Engineer: Which surface of the target does this nanobody cover? The target is UPF0102 protein NLF92_03020, from Alteromonadaceae.

Target sequence: MAQNNAQFAYARGLLVEQKVARYLQSKGLILVTQNFSAKCGEIDLVMRDKATWVFVEVKYRKKGSHGTALEQFTAQKRRKLTAAIYVFMAKYNLNPNHVEHRIDLVAIDGNKARWLTSI

Starting nanobody: EVQLQASGGGFVQPGGSLRLSCAASGYTSNFLEMGWFRQAPGKEREFVSAIDLFNPGITYYADSVKGRFTISRDNSKNTVYLQMNSLRAEDTATYYCAPLVLERVGAGSPPYDYWGQGTQVTVSS

Co-folded model of the target and the binder:
Amino acid sequence: MAQNNAQFAYARGLLVEQKVARYLQSKGLILVTQNFSAKCGEIDLVMRDKATWVFVEVKYRKKGSHGTALEQFTAQKRRKLTAAIYVFMAKYNLNPNHVEHRIDLVAIDGNKARWLTSI
Amino acid sequence: EVQLQASGGGFVQPGGSLRLSCAASGYTSNFLEMGWFRQAPGKEREFVSAIDLFNPGITYYADSVKGRFTISRDNSKNTVYLQMNSLRAEDTATYYCAPLVLERVGAGSPPYDYWGQGTQVTVSS
């Protein structure tokens, strides 16, 4: 049986979300909730950066798809994430036109994790 | 800039022991994990062990090394160790250490490859 990187990446990916949250908290963000789920999509981490709501997507890939997978996945995945964000905001009585919010991506490629703000 | 140095390899008879060291220089505050990997000639690099750098009691091992290898950390020296006991011929490989690193993009730092030089472990009678 081959021990492929995808199996190890999945297991580490679940724990990596917790590590990402801890790291972002060390940078001053406050964790509100994890793994918010709606029928239209999911949000990995919901955080606060002072008055701004920060919705974080954590994506773990090891030399699977091309670097383009992160870029291409962003369009459709972004639409699903955006839909979930509006469900979250409605549920918590947050008006998207009056409340500062942003989407951040933590992209994990092998042993490197890159935090891209305001994507 | 972070530099990684893996050391401690050598020749050992089956059943013997070796202790590998991975020293990190420079800033390591954004390292989330430190891992050991190995690659035998003609084979793909495979995971061996990893240690959580925030919670060092959390460790991971490949099934093939559980019970024989122990990963640990010395905080004062920014060094991670791999104690390898009951070594077998199939453990022969070049061993590499690599961190899982989280960096904010656009903070003035280009992406770096943190894979250091490996250290050779040869188990032969």
């Amino acid at each position: 049986m081959a021990q492929n990187n995808a199996q190890f990446a999945y297991a580490r990916g679940l724990l990596v979300e917790q590590k990402v949250a801890r790291y972002l908290q060390s940078k001053g963000l406050i964790l509100v909730t994890q793994n918010f789920s709606a029928k239209c999509g999911e949000i990995d981490l919901v955080m606060r950066d002072k008055a701004t709501w920060v919705f974080v997507e954590v994506k773990y890939r090891k030399k699977g798809s091309h670097g383009t997978a992160l870029e291409q996945f962003t369009a459709q995945k972004r639409r699903k994430l955006t839909a979930a964000i509006y469900v979250f905001m409605a549920k918590y009585n947050l008006n998207p036109n009056h409340v500062e919010h942003r989407i951040d991506l933590v992209a994990i490629d092998g042993n490197k994790a890159r935090w891209l703000t305001s994507i | 800039e972070v530099q990684l140095q893996a050391s401690g390899g050598g020749f050992v008879q089956p059943g013997g022991s070796l202790r590998l060291s991975c020293a990190a220089s420079g800033y390591t505050s954004n390292f989330l994990e430190m891992g050991w990997f190995r690659q035998a000639p003609g084979k793909e690099r495979e995971f061996v062990s990893a240690i959580d750098l925030f919670n060092p009691g959390i460790t991971y091992y490949a099934d093939s090394v559980k019970g024989r290898f122990t990963i640990s950390r010395d905080n004062s020296k920014n060094t991670v160790y791999l104690q390898m006991n009951s070594l077998r011929a199939e453990d022969t490989a070049t061993y590499y250490c690599a961190p899982l690193v989280l960096e904010r993009v656009g903070a003035g730092s280009p992406p770096y490859d943190y894979w250091g030089q490996g250290t050779q472990v040869t188990v032969s009678s």

Analyst: It covers a helix near the target's N-terminus and a strand near its C-terminus. The nanobody's CDR1 and CDR2 loops meet the helix around Lys19, Arg22 and Tyr23, while CDR3 pairs backbone to backbone with the target's Asn111, Ala113 and Trp115. Numbering is sequential along each chain, with no antibody scheme. All structures and outcomes here come from a prediction model's assessment of each interface, not from measurement.

Engineer: What does Ala107Pro do in the binder's CDR3?

Analyst: Ala107 has no lasting target contact. The variant ranks worse and cannot be placed reliably. Proline may restrict the loop awkwardly in this setting, though the contacts offer no explanation.

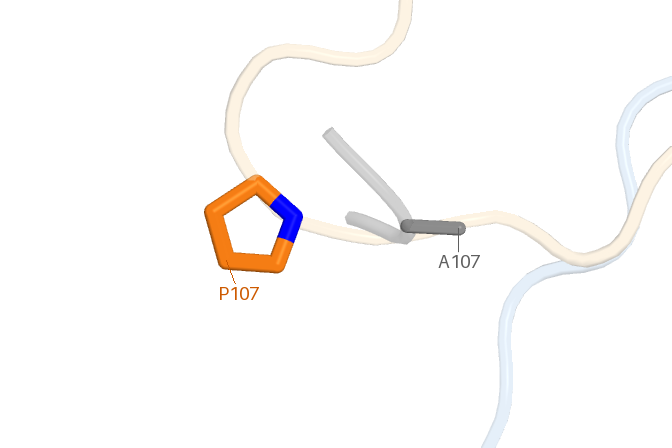
Ala107Pro is laid onto the earlier pose, with the old side chain gray and the new orange; target residues, blue in these close-ups, are too distant to appear. In every panel, a dashed line is a polar contact in that particular model; the discussion ignores those that don't recur across predictions.

Engineer: And Leu102Ile with Tyr112Glu?

Analyst: In CDR3, Leu102 rests against target Tyr23 and Ala113, and Tyr112 makes a backbone hydrogen bond to target Lys112. The pair is expected to help and becomes the baseline. Ile102 adds target Val20 and Val106, while Glu112 only grazes target Lys112. Isoleucine may fit this hydrophobic patch more closely, but neither edit is isolated.

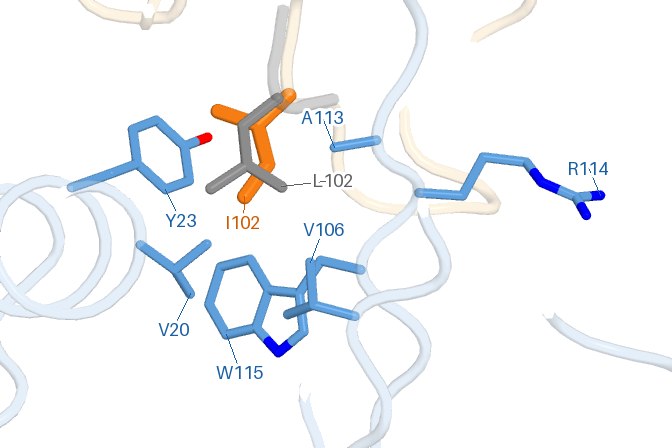
Leu102Ile is shown with target Val20, Tyr23, Val106 and Ala113.

Engineer: What about Phe54Tyr together with Ala107Pro?

Analyst: Phe54, in CDR2, lies against target Arg22, and Ala107 has no steady partner. This variant ranks better, so both edits stay. Tyr54 keeps the arginine contact and Pro107 brushes target Leu116. Binder Arg104 and Ser109 gain hydrogen bonds to target Thr117 and Arg114, respectively. The proline's effect may depend on its surroundings, or the tyrosine may outweigh it.

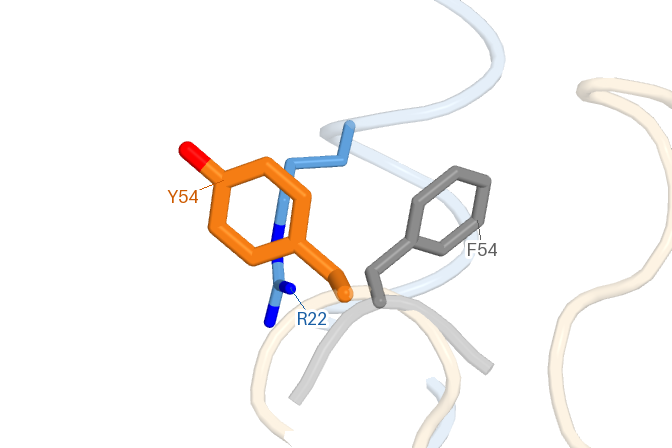
Phe54Tyr is shown beside target Arg22.

Engineer: How does Pro110Gly fare?

Analyst: Pro110, in CDR3, just skims target Lys112 and Arg114. The edit is expected to hurt. Glycine holds no steady contact, the pose shifts, and binder Ser109 loses its bond to target Arg114. Glycine may leave the loop too flexible.

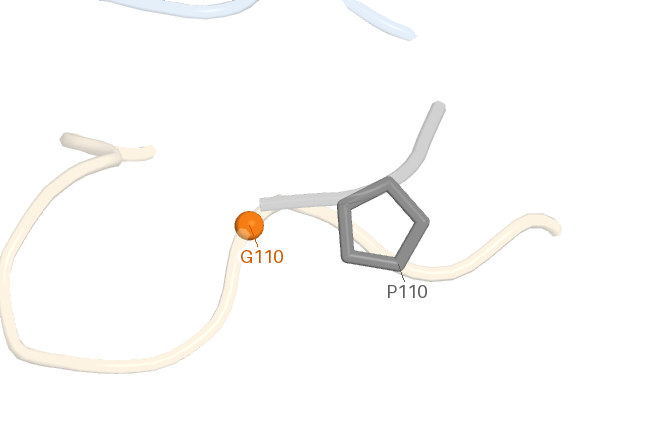
Pro110Gly is shown with the old binder laid onto the new pose and no target residue close enough to draw.

Engineer: Suppose we combine Leu32Ile, Glu33Leu and Leu100Tyr.

Analyst: In CDR1, Leu32 touches target Lys19, and Glu33 forms salt bridges with target Arg12 and Lys19. Leu100, in CDR3, meets target Asn111 and Lys112. The combination ranks better and is the new baseline.

The pose shifts. Ile32 contacts target Leu15, Lys19 and Tyr23, and Leu33 contacts target Leu14 and Lys19. Tyr100 nestles among target Ala11, Leu14, Leu15 and Asn111, hydrogen bonding to the Ala11 backbone. Binder Ser29 and Asn30 gain bonds to target Lys27 and Tyr23, respectively. Burying the target's leucines plausibly repays the lost salt bridges, though no single edit can take the credit.

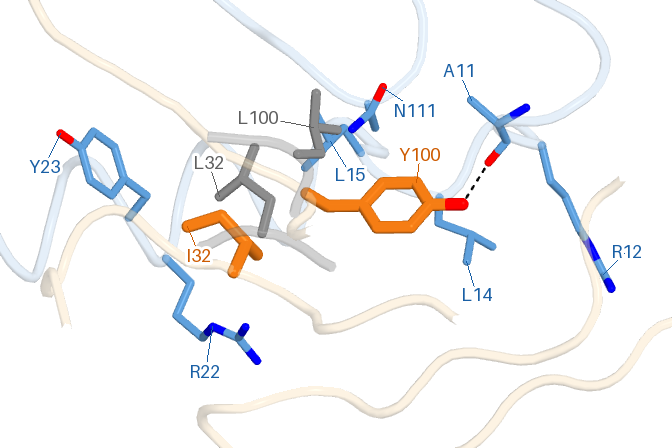
Leu100Tyr and Leu32Ile are shown with target Ala11, Leu14, Leu15, Tyr23 and Asn111.

Engineer: What happens with Pro110Ser?

Analyst: Pro110 now has no stable target contact. Serine is expected to help, and it is carried forward. It only brushes target Lys112 and Arg114, but binder Asn30 gains a hydrogen bond to target Lys27. The backbone bond to target Lys112 passes from binder Glu112 to Pro111, and binder Val105 leaves target Leu116. Serine perhaps lets the loop resettle without glycine's looseness.

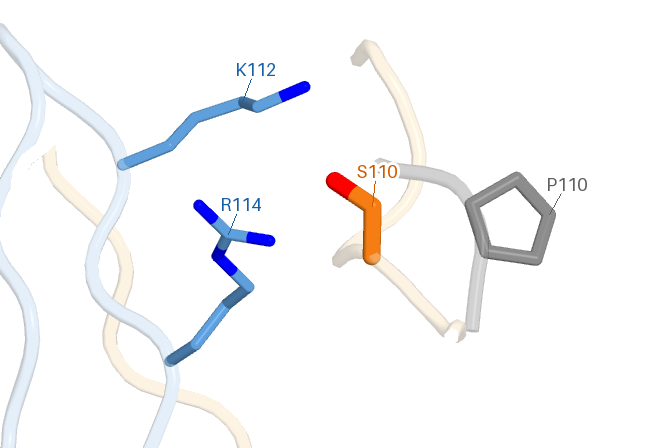
Pro110Ser is shown near target Lys112 and Arg114.

Engineer: And Ser29Gly plus Asp52Glu?

Analyst: Ser29 hydrogen bonds to target Lys27, and Asp52, in CDR2, forms salt bridges with target Lys19 and Arg22. The variant ranks worse. Gly29 loses that bond, Glu52 bridges only to Lys19, and binder Asn30 loses its bonds to target Tyr23 and Lys27. The shorter acid may sit better between the positive charges, although the CDR1 losses could also be responsible.

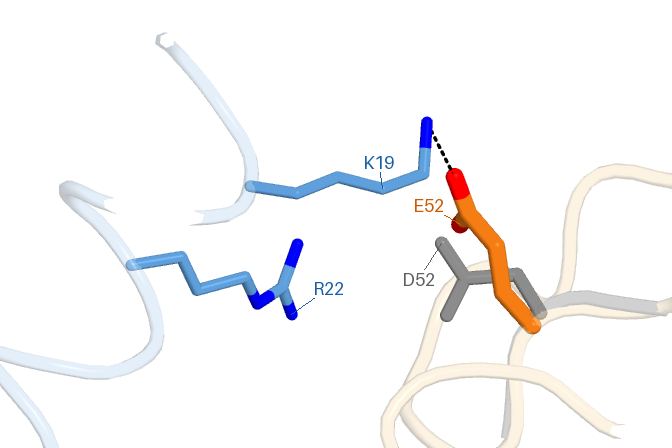
Asp52Glu is shown with target Lys19 and Arg22.

Engineer: What does Ile102Phe do?

Analyst: Ile102 touches target Val20, Tyr23 and Ala113, and its backbone hydrogen bonds to Tyr23. The swap is expected to hurt. Phenylalanine keeps all that and adds target Leu24, Val106 and Trp115, yet binder Asn30 and Pro111 lose their bonds to target Lys27 and Lys112. The ring may displace neighbours, so broader contact need not mean a better fit.

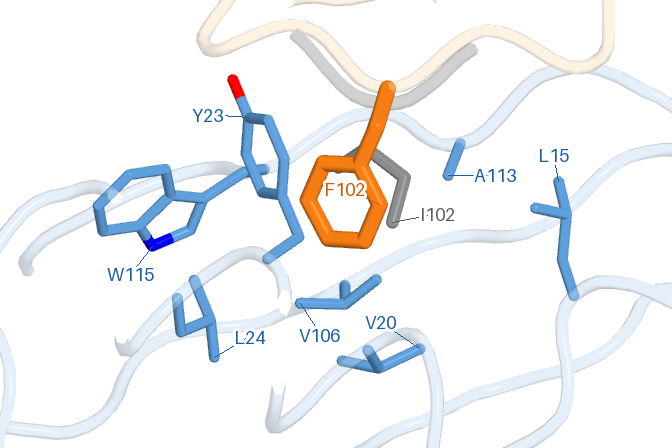
Ile102Phe is shown among target Val20, Tyr23, Leu24, Val106, Ala113 and Trp115.

Engineer: What about Tyr100Leu and Ile102Leu?

Analyst: Tyr100 occupies the site by target Ala11, and Ile102 the patch by target Val20. Restoring both starting leucines ranks far worse, with no dependable placement. The other accumulated edits may rely on one or both of these side chains.

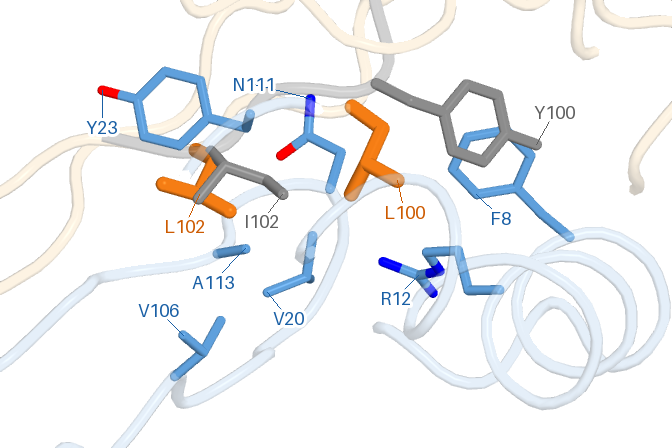
Tyr100Leu and Ile102Leu are shown with target Phe8, Arg12, Val20, Tyr23 and Asn111.

Engineer: And Pro99Lys?

Analyst: Pro99, early in CDR3, makes a backbone hydrogen bond to target Asn111. Lysine is expected to hurt badly, and the binding position becomes uncertain. Proline probably shapes the loop's approach to the strand, which a long, flexible side chain may not do.

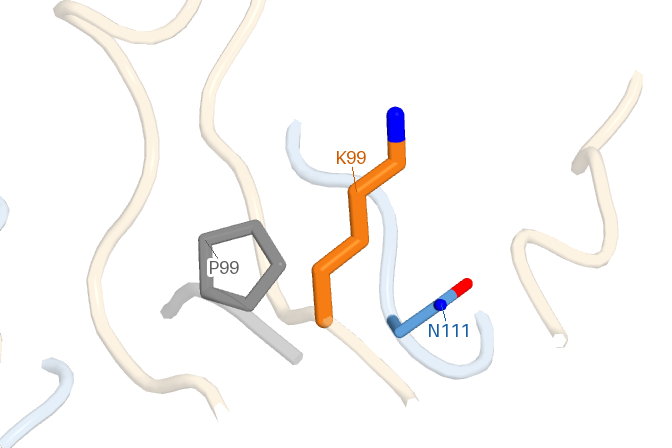
Pro99Lys is shown beside target Asn111.

Engineer: How about Asn30Trp with Ile102Thr?

Analyst: Asn30 hydrogen bonds to target Tyr23 and Lys27, and Ile102 also leans on that tyrosine. The result ranks far worse and has no trustworthy pose. Tryptophan may be too bulky or threonine too polar for its site; the pair cannot tell us which.

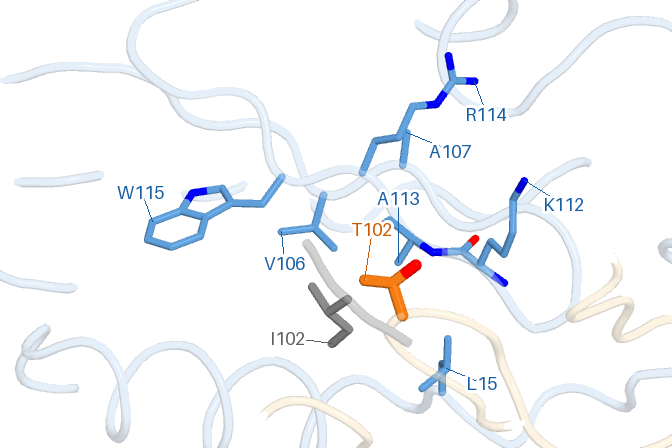
Ile102Thr is laid onto the earlier pose near target Leu15, Val106 and Ala113.

Engineer: What do Pro99Tyr and Pro111Val do together?

Analyst: The prolines make backbone bonds to target Asn111 and Lys112, respectively, and Pro111 also touches target Arg114. Replacing both is expected to hurt greatly, and the model cannot settle on an arrangement. That fits a shaping role for Pro99 but leaves Pro111's importance open.

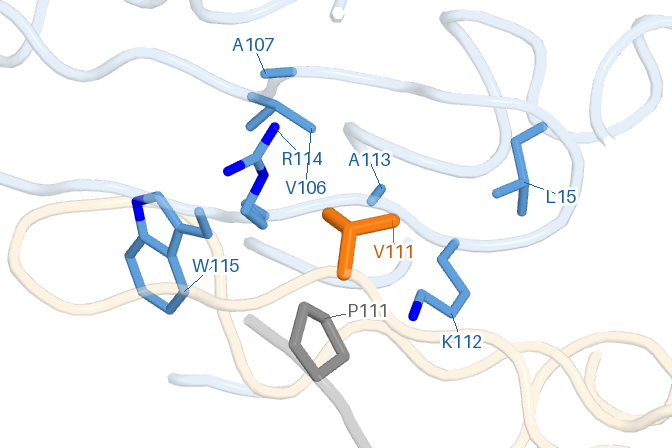
Pro111Val is laid onto the earlier pose near target Lys112, Ala113 and Arg114.

Engineer: And Ile32Val?

Analyst: Ile32 sits against target Leu15, Lys19 and Tyr23. The variant ranks about the same, so the baseline keeps isoleucine. Valine retains the first two contacts, suggesting that reaching Tyr23 from here adds little.

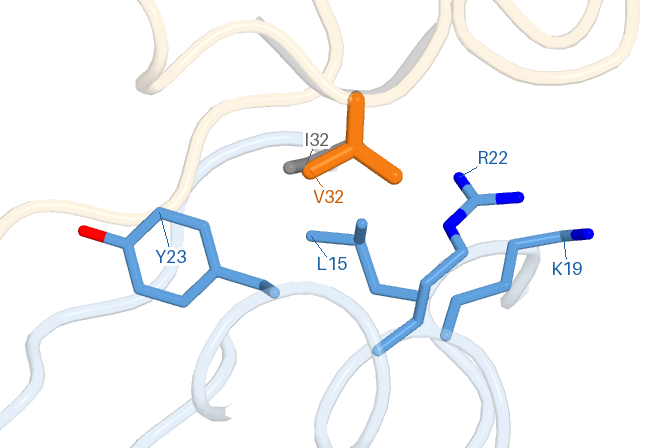
Ile32Val is shown with target Leu15, Lys19, Arg22 and Tyr23.

Engineer: What follows from Tyr54Phe and Tyr100Phe?

Analyst: Tyr54 lies along target Arg22, while Tyr100 bonds to target Ala11 beside Leu14 and Leu15. Removing both hydroxyls ranks worse. Phe54 still meets the arginine, but Phe100 retains only target Asn111, and binder Ile32 and Leu33 lose the target leucines. This suggests Tyr100's hydroxyl anchors its ring, although that edit is not isolated.

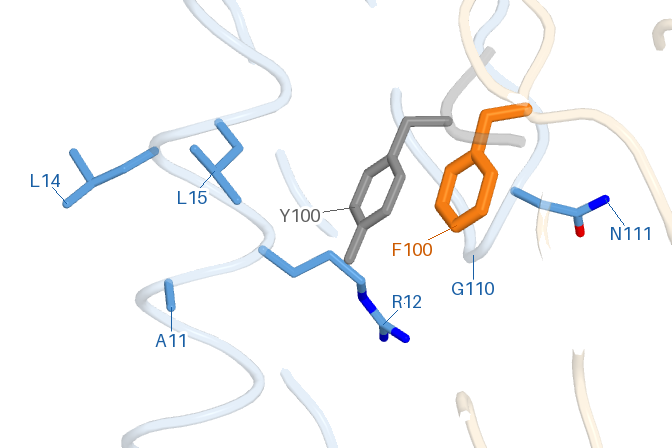
Tyr100Phe is shown with target Ala11, Leu14, Leu15 and Asn111.

Engineer: And Tyr100Trp alone?

Analyst: Tyr100 has that same bond and also touches target Asn111. Tryptophan is expected to hurt severely. The pose shifts, and the ring meets target Val16, Lys19, Ile108, Asn111 and Ala113, without the Ala11 bond. Binder Asn30 loses both its hydrogen bonds. The site seems to need tyrosine's shape and hydroxyl more than aromatic bulk.

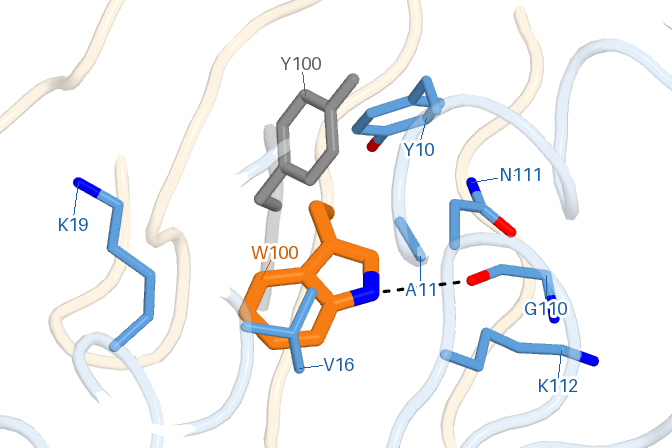
Tyr100Trp is shown with target Ala11, Val16, Lys19 and Asn111.

Engineer: What about Asn30Ser with Glu103Asn?

Analyst: Asn30 bonds to target Tyr23 and Lys27, and Glu103 pairs its backbone with target Ala113 and Trp115. This ranks far worse, and no reliable complex emerges. Serine may be too short, or asparagine may favor strand geometry less than glutamate does; either could be responsible.

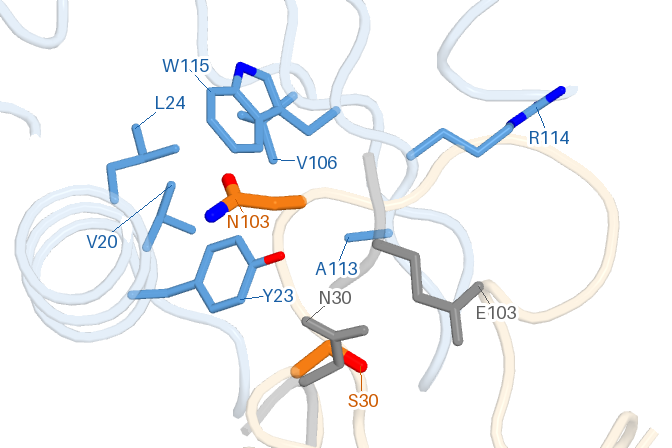
Asn30Ser and Glu103Asn are laid onto the earlier pose near target Tyr23, Ala113 and Trp115.

Engineer: Which design comes out best overall?

Analyst: The baseline carrying Leu32Ile, Glu33Leu, Phe54Tyr, Leu100Tyr, Leu102Ile, Ala107Pro, Pro110Ser and Tyr112Glu. It ranks far better than the start, with a confidently predicted interface.

Final sequence: EVQLQASGGGFVQPGGSLRLSCAASGYTSNFILMGWFRQAPGKEREFVSAIDLYNPGITYYADSVKGRFTISRDNSKNTVYLQMNSLRAEDTATYYCAPYVIERVGPGSSPEDYWGQGTQVTVSS

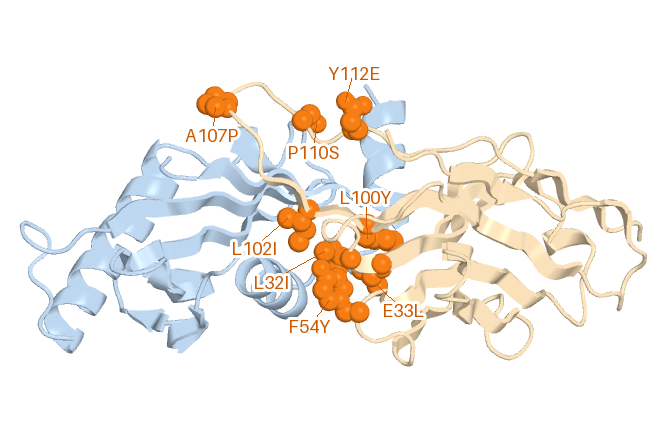
The final complex shows the target in pale blue, the binder in pale orange and the changed side chains as orange spheres.

Engineer: So what does this target want from a binder?

Analyst: The predictions favor a CDR3 whose residues 101, 103 and 105 pair with the target's strand, preceded by Pro99. They favor tyrosine at binder position 100 to reach the target's Ala11 backbone, and compact, hydrophobic isoleucine at 102. Near target Leu14 and Leu15, the preferred design has aliphatic side chains at 32 and 33, with valine tolerated at 32. It keeps polar Ser29 and Asn30 facing target Lys27, Asp52 between target Lys19 and Arg22, and an aromatic ring at 54, though edits at 29, 30, 33, 52 and 54 appear only in combinations.

At 110, the predictions favor serine and disfavor glycine. They also argue against replacing Pro99, putting tryptophan at 100 or phenylalanine at 102, and stripping the hydroxyls from both Tyr54 and Tyr100.